Designing a nanobody against an ABM domain-containing protein

The target is an ABM domain-containing protein from Gammaproteobacteria: MTIQADKKVVQTADTINNLVIVDIKPEFNQKFKAVVVLEMAQSLKVEDGVLAMYALTKKDNPNRWYFYEIYASEQAYQQHSQTPHFKDYLDQTAEMVQDKQAIEIVPSLLMNKGGLSFRD

The starting nanobody, numbered sequentially along its chain: QVQLVEYGGGSVQAGGYLRLSCVASGSKYLFNYMGWYRQAPGKERELVASINEFSRANYADSVKGRFTISRDNAKNTVYLQMNSLKPEDTAVYYCAASRSGGSSYDYWGQGTQVTVSS

The predicted pose of the binder on its target:
């Protein structure tokens, strides 16, 4: 919404970029997708400090999920990690996850045209 | 069953240093936050330092510049390097870990004593 753009947080060197790999037990992949998509959509909708969230799977291994998330600040990330919808996600998916990797990254370039979205 | 065990406590003279470690066992997942709290006799337990799974740290004002928290996710281990120790750093130091957020911790260690003599 263009009106909401007047309040948008500008990306700076201080924005937080998280890369996460999650391997899902095969019998839970459909359930995990349903849960995580709803949690990510809620986060983007209600948390002003969540700037972007992308969920992807490896083409030749649909149980390997990649999440790329951008937060306005460390405080915004901390607030996200304390939300009921994030805690609900963790509770619902606890037995579905085989492994999780939090990857330290440094973004070199982040660009988009705005208005991009996809949900299959 | 998750267990947190602290190592590295002891007695040192003021100006000295210690390195604490805390090993988490029995966890099926990576903790969102791990941290160190301390409690001196007659005082409430207080946050010393915390670190999230992406290695971003936060410190109490009283220890900034003297203490460094770090973690090794592969070993489920968190460390506290304590330099320039002062008598007021004397306390029992507790390791803590949380699945979500850094304001409430789900698991706690038994604690390790740090004593700094003048």
């Amino acid at each position: 919404m263009t009106i909401q753009a007047d309040k948008k947080v500008v990306q700076t060197a201080d924005t937080i970029n998280n890369l996460v790999i999650v391997d899902i037990k095969p019998e839970f992949n459909q359930k995990f997708k349903a849960v995580v998509v709803l949690e990510m959509a809620q986060s983007l909708k209600v948390e002003d400090g969540v700037l972007a969230m992308y969920a992807l799977t490896k083409k030749d291994n649909p149980n390997r999920w990649y999440f790329y998330e951008i937060y306005a600040s460390e405080q915004a990330y901390q607030q996200h990690s304390q939300t009921p919808h994030f805690k609900d996600y963790l509770d619902q998916t606890a037995e579905m996850v085989q492994d999780k990797q939090a990857i330290e990254i440094v973004p070199s370039l982040l660009m988009n045209k705005g208005g991009l979205s996809f949900r299959d | 069953q998750v267990q947190l065990v602290e190592y590295g406590g002891g007695s040192v003279q003021a100006g000295g240093y210690l390195r604490l470690s805390c090993v988490a066992s029995g966890s099926k997942y990576l903790f969102n936050y791990m941290g160190w709290y301390r409690q001196a006799p007659g005082k409430e337990r207080e946050l010393v330092a915390s670190i999230n799974e992406f290695s971003r740290a936060n410190y109490a004002d009283s220890v900034k510049g003297r203490f460094t928290i770090s973690r090794d996710n592969a070993k489920n281990t968190v460390y506290l390097q304590m330099n320039s120790l002062k008598p007021e750093d004397t306390a029992v130091y507790y390791c803590a870990a949380s699945r979500s957020g850094g304001s409430s911790y789900d698991y706690w260690g038994q604690g390790t004593q740090v004593t700094v003599s003048s």

All structures and outcomes here are computed, so every statement about binding is a prediction and not a measurement.

1. The first step makes two substitutions in the binder's CDR2, F54S/R56V. F54 packs against target N18, V20, Y77 and A102, while R56 rests on target I16 and E74, hydrogen-bonds to N18 and forms a salt bridge with E74. The F54S/R56V variant is predicted to bind the target far worse, and the starting sequence remains the working design. No reliable bound arrangement emerges. Removing an aromatic ring and a positive charge probably strips away much of this loop's grip, but the two effects cannot be separated here.

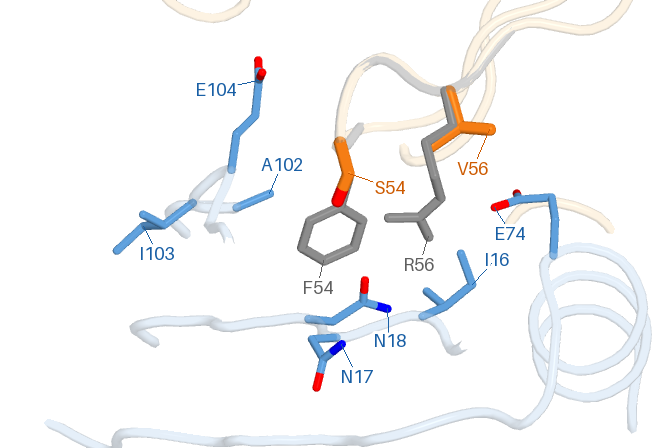
F54S/R56V overlaid on the earlier pose near target N18, E74 and A102, with old side chains gray, new ones orange and target residues blue. Only one of the repeated predictions is pictured each time, with dashes for its possible hydrogen bonds; some don't hold up in repeat predictions, and the text doesn't count them.

2. E53R reverses a charge in the same loop, where E53 forms a salt bridge with target K100 and lies against target A102. The likely effect of E53R is that binding gets much weaker, so E53 stays. The variant has no convincing placement on the target. An arginine here would face the positive charge of K100, presumably turning an attraction into a repulsion.

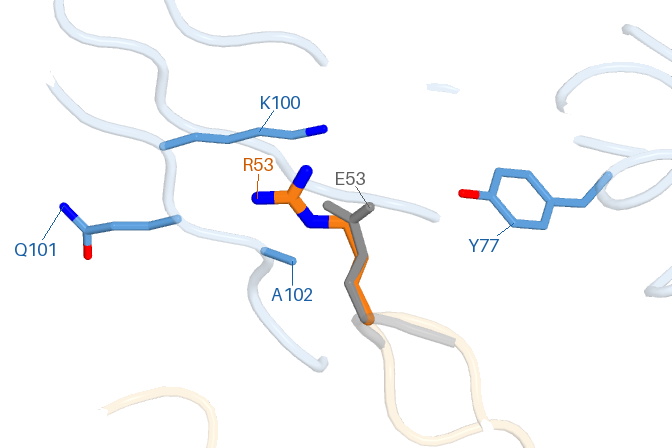
E53R overlaid on the earlier pose, with target Y77, K100, Q101 and A102.

3. F54P changes only the phenylalanine that sits among target N18, V20, Y77 and A102. Swap in F54P and the nanobody is expected to end up a far weaker binder, so it is set aside. The complex cannot be modelled with confidence. Proline is nonpolar, but its small ring probably cannot cover the same surface, and it also restricts the loop's backbone.

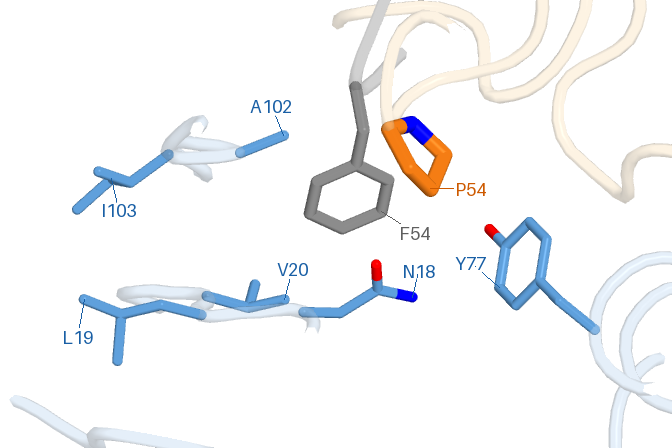
F54P overlaid on the earlier pose, with target N18, V20, Y77 and A102.

4. R56L replaces the arginine that packs on target I16 and makes polar bonds to target N18 and E74. With R56L applied, binding to the target is predicted to be greatly reduced, and R56 is retained. No dependable pose is found. Leucine might suit I16, but it can supply neither the hydrogen bond nor the salt bridge, which suggests that the arginine's charged tip matters.

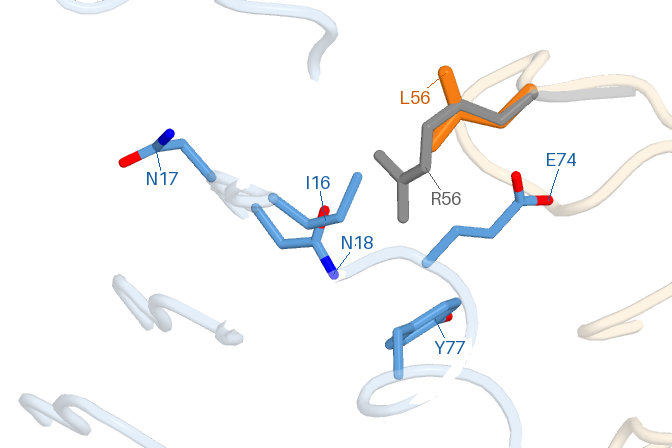
R56L with target I16, N18, E74 and Y77.

5. R56S/S103K pairs another replacement of that arginine with a substitution in CDR3, where S103 hydrogen-bonds to target Q82. The modelled interface after R56S/S103K is far less stable, and neither substitution is kept. The binder's position is again uncertain. Losing the bonds from R56 to target N18 and E74 could be explanation enough, given step 4, so little can be said about S103K itself.

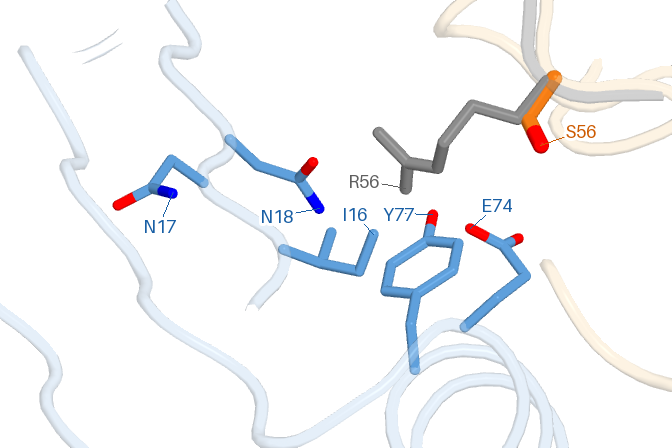
R56S overlaid on the earlier pose, with target I16, N18, E74 and Y77.

6. N52K alters a CDR2 asparagine that hydrogen-bonds to target E74 and packs against target Y77. The N52K variant is predicted to bind much worse, leaving the working design unchanged. It yields no trustworthy complex. A lysine near a glutamate looks attractive on paper, but this site may need a short polar group in just the right place, and binder R56 already provides a positive partner for E74.

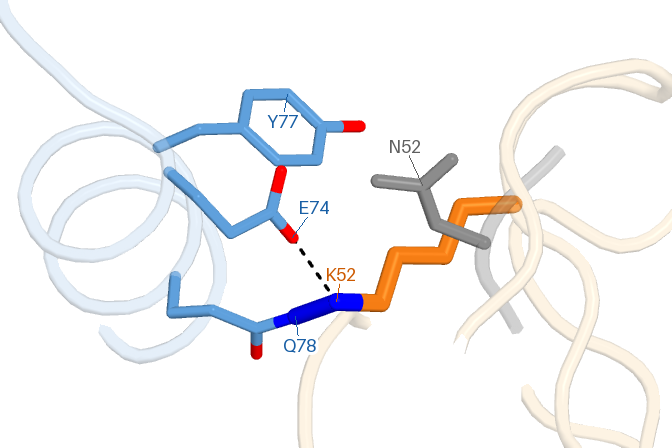
N52K with target E74, Y77 and Q78.

7. S55K/S103D puts charges in place of two serines: S55 in CDR2, which hydrogen-bonds to target E104, and S103 in CDR3, which hydrogen-bonds to target Q82. The likely effect is that binding gets stronger, and this variant becomes the working design. K55 lies against E104 and forms a salt bridge with it, while D103 packs on Q82. Both may suit the local charge, since target K87 is near the new aspartate, but this step cannot assign the gain to either one.

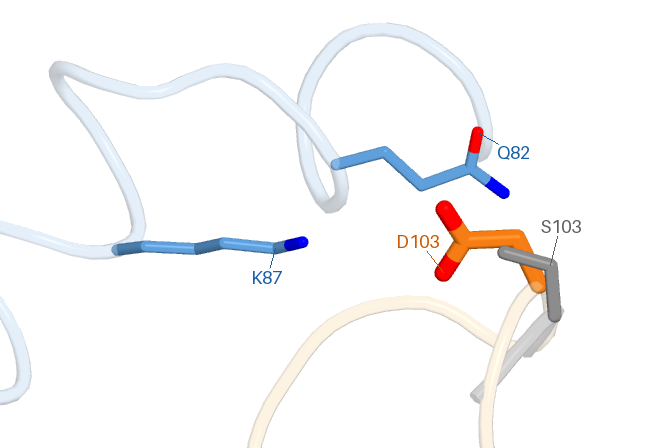
S103D with target Q82 and K87.

8. Y33L/G102Y removes a tyrosine from CDR1 and adds one to CDR3. In the working design, Y33 hydrogen-bonds to target E74 and packs on target Y77, whereas G102 only grazes target Q78 and Q82. Swap in Y33L/G102Y and the model gives a weaker binder, so both are dropped. L33 makes no consistent contact, and Y102 takes over the contacts with E74 and Y77 while also packing on Q78. Binder N32 switches its hydrogen bond from Y77 to target K100, and binder E53 gains one to Y77, but binder G101 loses its backbone bond to target S81. Supplying the same contacts from another loop may cost the fit elsewhere.

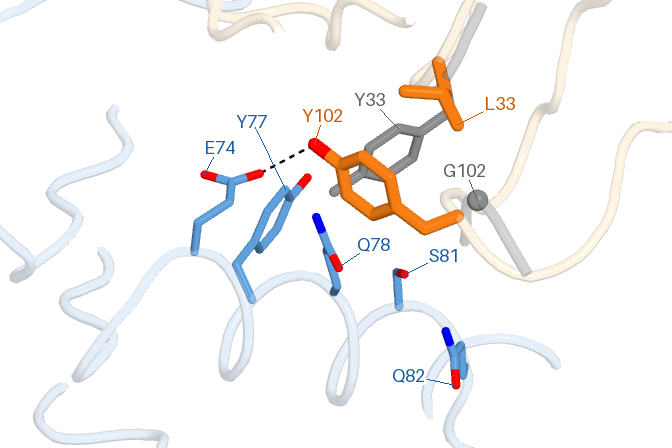
Y33L/G102Y with target E74, Y77, Q78, S81 and Q82.

9. N52P returns to the asparagine that hydrogen-bonds to target E74. With N52P applied, predicted binding is sharply reduced, and N52 stays. The model settles on no credible pose. Proline cannot donate that hydrogen bond and may distort CDR2. Together with N52K, this points to a need for both the size and the polarity of asparagine.

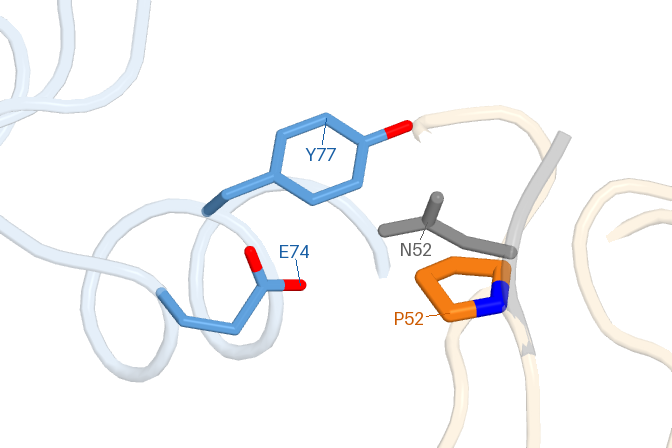
N52P overlaid on the earlier pose, with target E74 and Y77.

10. G101I adds a branched side chain to a CDR3 glycine whose backbone hydrogen-bonds to the backbone of target S81. The computed interface after G101I is much less stable, so the glycine is kept. I101 packs on target Q78 and Q82, but the backbone bond disappears. Binder Y33 also loses its contacts with target E74 and Y77, and binder N32 its bond to Y77. The added bulk probably holds the loop away from the target helix and displaces CDR1 as well.

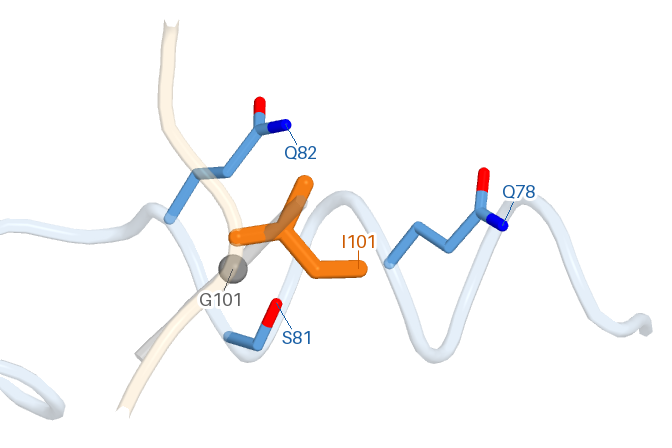
G101I with target Q78, S81 and Q82.

11. G102P changes the next glycine, which makes only glancing contact with target Q78 and Q82. The G102P variant is predicted to bind the target better and becomes the working design, on top of S55K/S103D. P102 packs against both glutamines, and the backbone of binder D103 gains a hydrogen bond to Q82. Proline plausibly fills a small gap while steadying the loop in a shape that fits the helix.

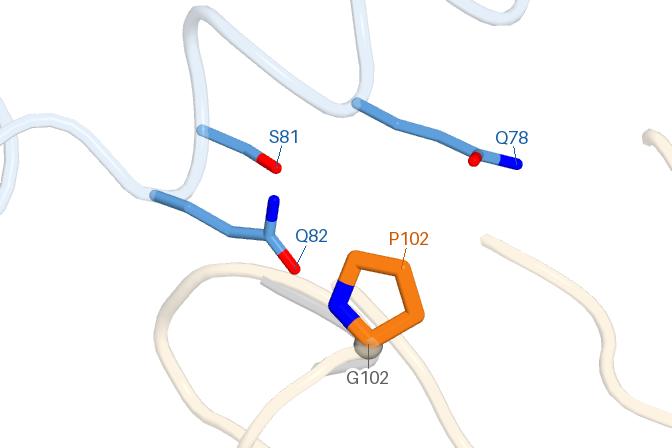
G102P with target Q78, S81 and Q82.

12. S104D places an acid at a CDR3 position where serine has no lasting contact with the target. The likely effect is that binding gets neither stronger nor weaker, and the substitution is not carried forward. D104 does form a salt bridge with target K87. An exposed ion pair may simply gain too little to repay the water that both charges give up.

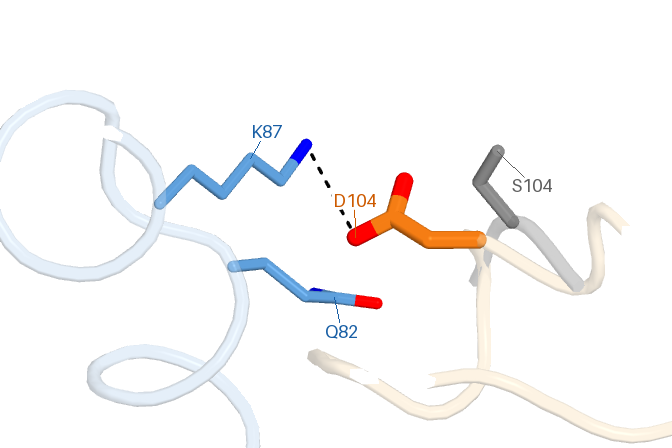
S104D with target Q82 and K87.

13. F54S now appears alone, removing the ring that packs on target N18, V20 and A102 in the working design. Swap in F54S and the nanobody is predicted to end up a weaker binder, so F54 stays. S54 only brushes target N18, A102 and E104, and binder N52 loses its hydrogen bond to target E74. The ring probably both covers this patch of target strands and helps seat the rest of CDR2.

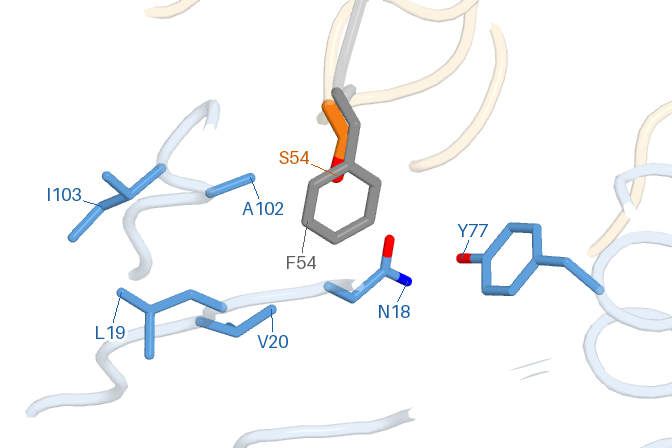
F54S with target N18, V20, Y77 and A102.

14. F54T puts a small, branched, polar residue in place of the same ring over target N18, V20 and A102. With F54T applied, binding is expected to be greatly reduced, and the working design stands. T54 shifts onto target K100, Q101 and A102, making a backbone-to-backbone hydrogen bond with A102. Meanwhile, hydrogen bonds are lost from binder N52 to target E74, from R56 to N18, and from the D103 backbone to Q82. The binder seems to slip out of position without the ring, and the new contacts do not compensate.

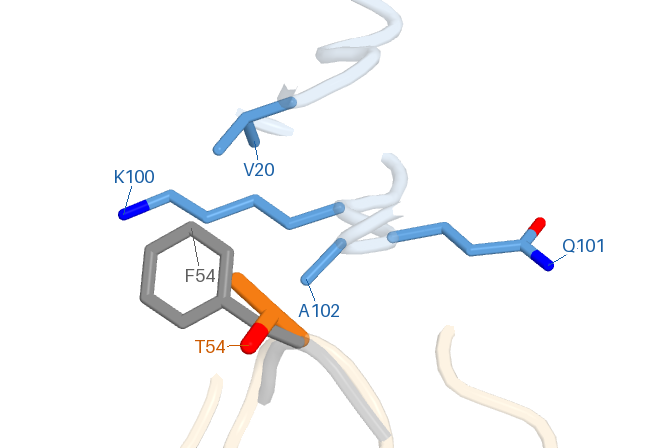
F54T with the earlier binder overlaid on the new pose, beside target V20, K100, Q101 and A102.

15. G101A adds just a methyl group to the glycine that bonds to the backbone of target S81. The modelled interface after G101A is less stable, so G101 remains. A101 packs on target Q82, but the S81 bond is gone, along with the bonds from binder Y33 to target E74 and from the D103 backbone to Q82. The penalty is milder than with isoleucine, as would be expected if this close approach leaves no room for a side chain.

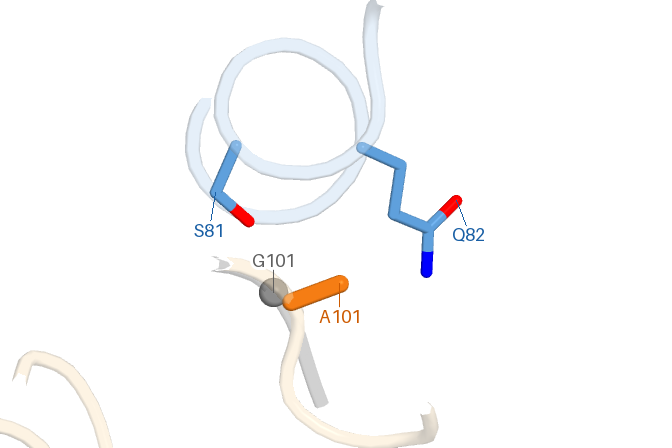
G101A with target S81 and Q82.

16. K28G/S98L changes K28 in CDR1, which forms a salt bridge with target E95, and S98 in CDR3, which has no regular target contact. The K28G/S98L variant is predicted to bind far worse and is discarded. Neither new residue holds on to the target. Binder P102 gains packing on target K87, but binder Y29 leaves target A94, R99 loses its salt bridge with D91, and G101 loses its bond to S81. The missing charge, a reshaped CDR3 or both could be responsible.

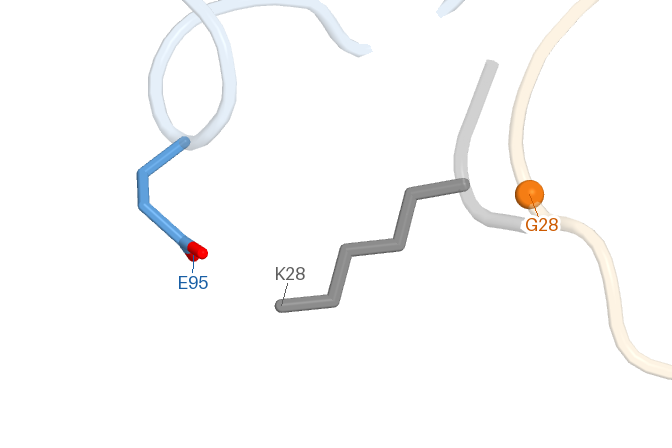
K28G with target E95.

17. R99Y replaces the CDR3 arginine that forms a salt bridge with target D91. The likely effect is that binding gets stronger, and R99Y joins the working design. Y99 itself makes only faint contact with target F86 and L90, and the larger changes are in CDR1. Binder Y29 moves from target A94 to target D99 and K100, and binder L30 also packs on K100, while the hydrogen bonds from N32 to target Y77 and from Y33 to target E74 are lost. The tyrosine's own contacts do not explain the gain, which may come from CDR1 settling against the target strand.

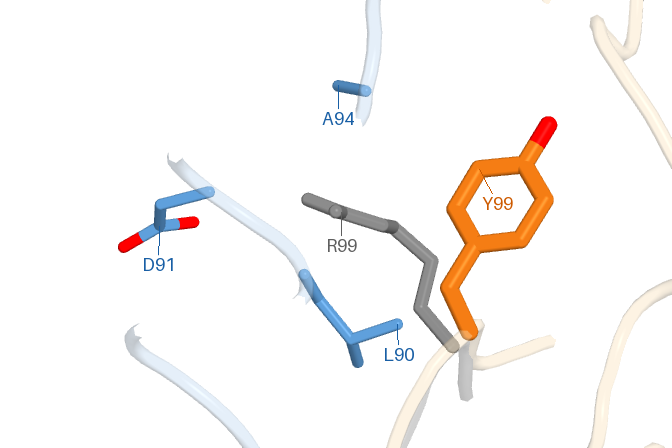
R99Y with target L90, D91 and A94.

18. K55S restores the original serine in place of the lysine that packs on target E104 and forms a salt bridge with it. Swap in K55S and the nanobody is predicted to bind about as well as the working design, which keeps K55. S55 hydrogen-bonds to E104. Binder N32 switches its bond from target K100 to Y77, binder L30 leaves target Q101, and binder E53 loses its bond to Y77. Either polar partner seems to satisfy E104. This hints that S103D mattered more in step 7, although the surrounding sequence has changed since then.

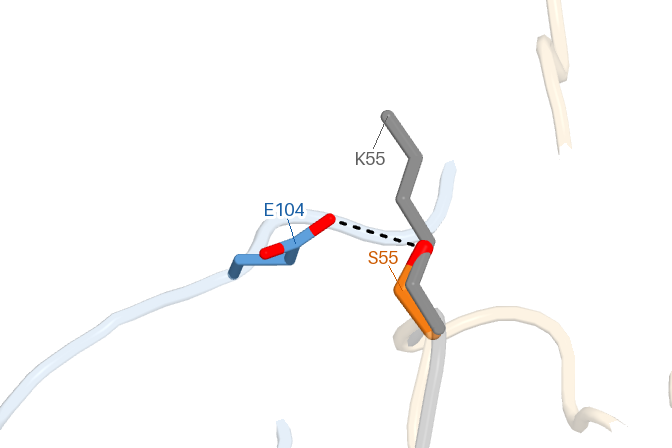
K55S with target E104.

The best design carries S55K/R99Y/G102P/S103D and is predicted to bind far better than the starting nanobody, with a confidently modelled interface. Its sequence is: QVQLVEYGGGSVQAGGYLRLSCVASGSKYLFNYMGWYRQAPGKERELVASINEFKRANYADSVKGRFTISRDNAKNTVYLQMNSLKPEDTAVYYCAASYSGPDSYDYWGQGTQVTVSS

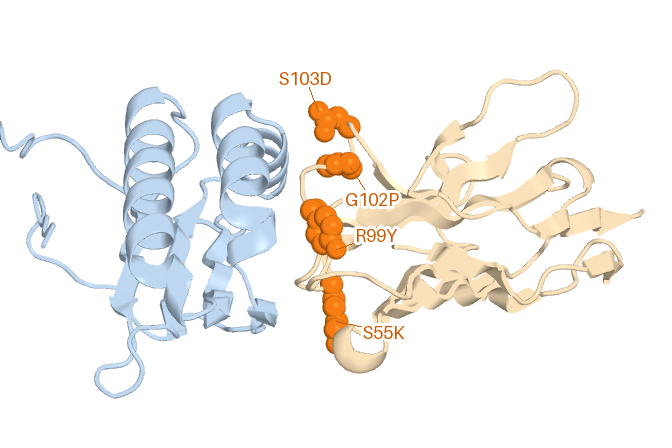
The final complex, with the target pale blue, the binder pale orange and the side chains that differ from the start as orange spheres.

For this target, the predictions favor a binder anchored through CDR2. They call for a large aromatic side chain at binder position 54 over target N18, V20 and A102, an arginine at 56 reaching N18 and E74, a short hydrogen-bonding residue at 52 beside E74, and an acid at 53 facing K100. Position 55 accepts lysine or serine against target E104.

Along the target's helices, the predictions favor glycine at binder position 101 for the backbone bond to S81, and proline at 102 against Q78 and Q82. An aspartate at 103 also fits, pairing with target K87 in the final model. Tyrosine is preferred to arginine at 99, perhaps because it lets binder Y29 and L30 pack around target K100. Binder K28 and Y33 seem worth keeping against target E95 and Y77, though neither was changed alone.

The substitutions to avoid, by these predictions, are small residues at binder position 54, uncharged ones at 56, a positive charge at 53, lysine or proline at 52, and added bulk at 101. An extra salt bridge is no guarantee of better predicted binding, and a new contact is worth little if it displaces those already holding the loops in place.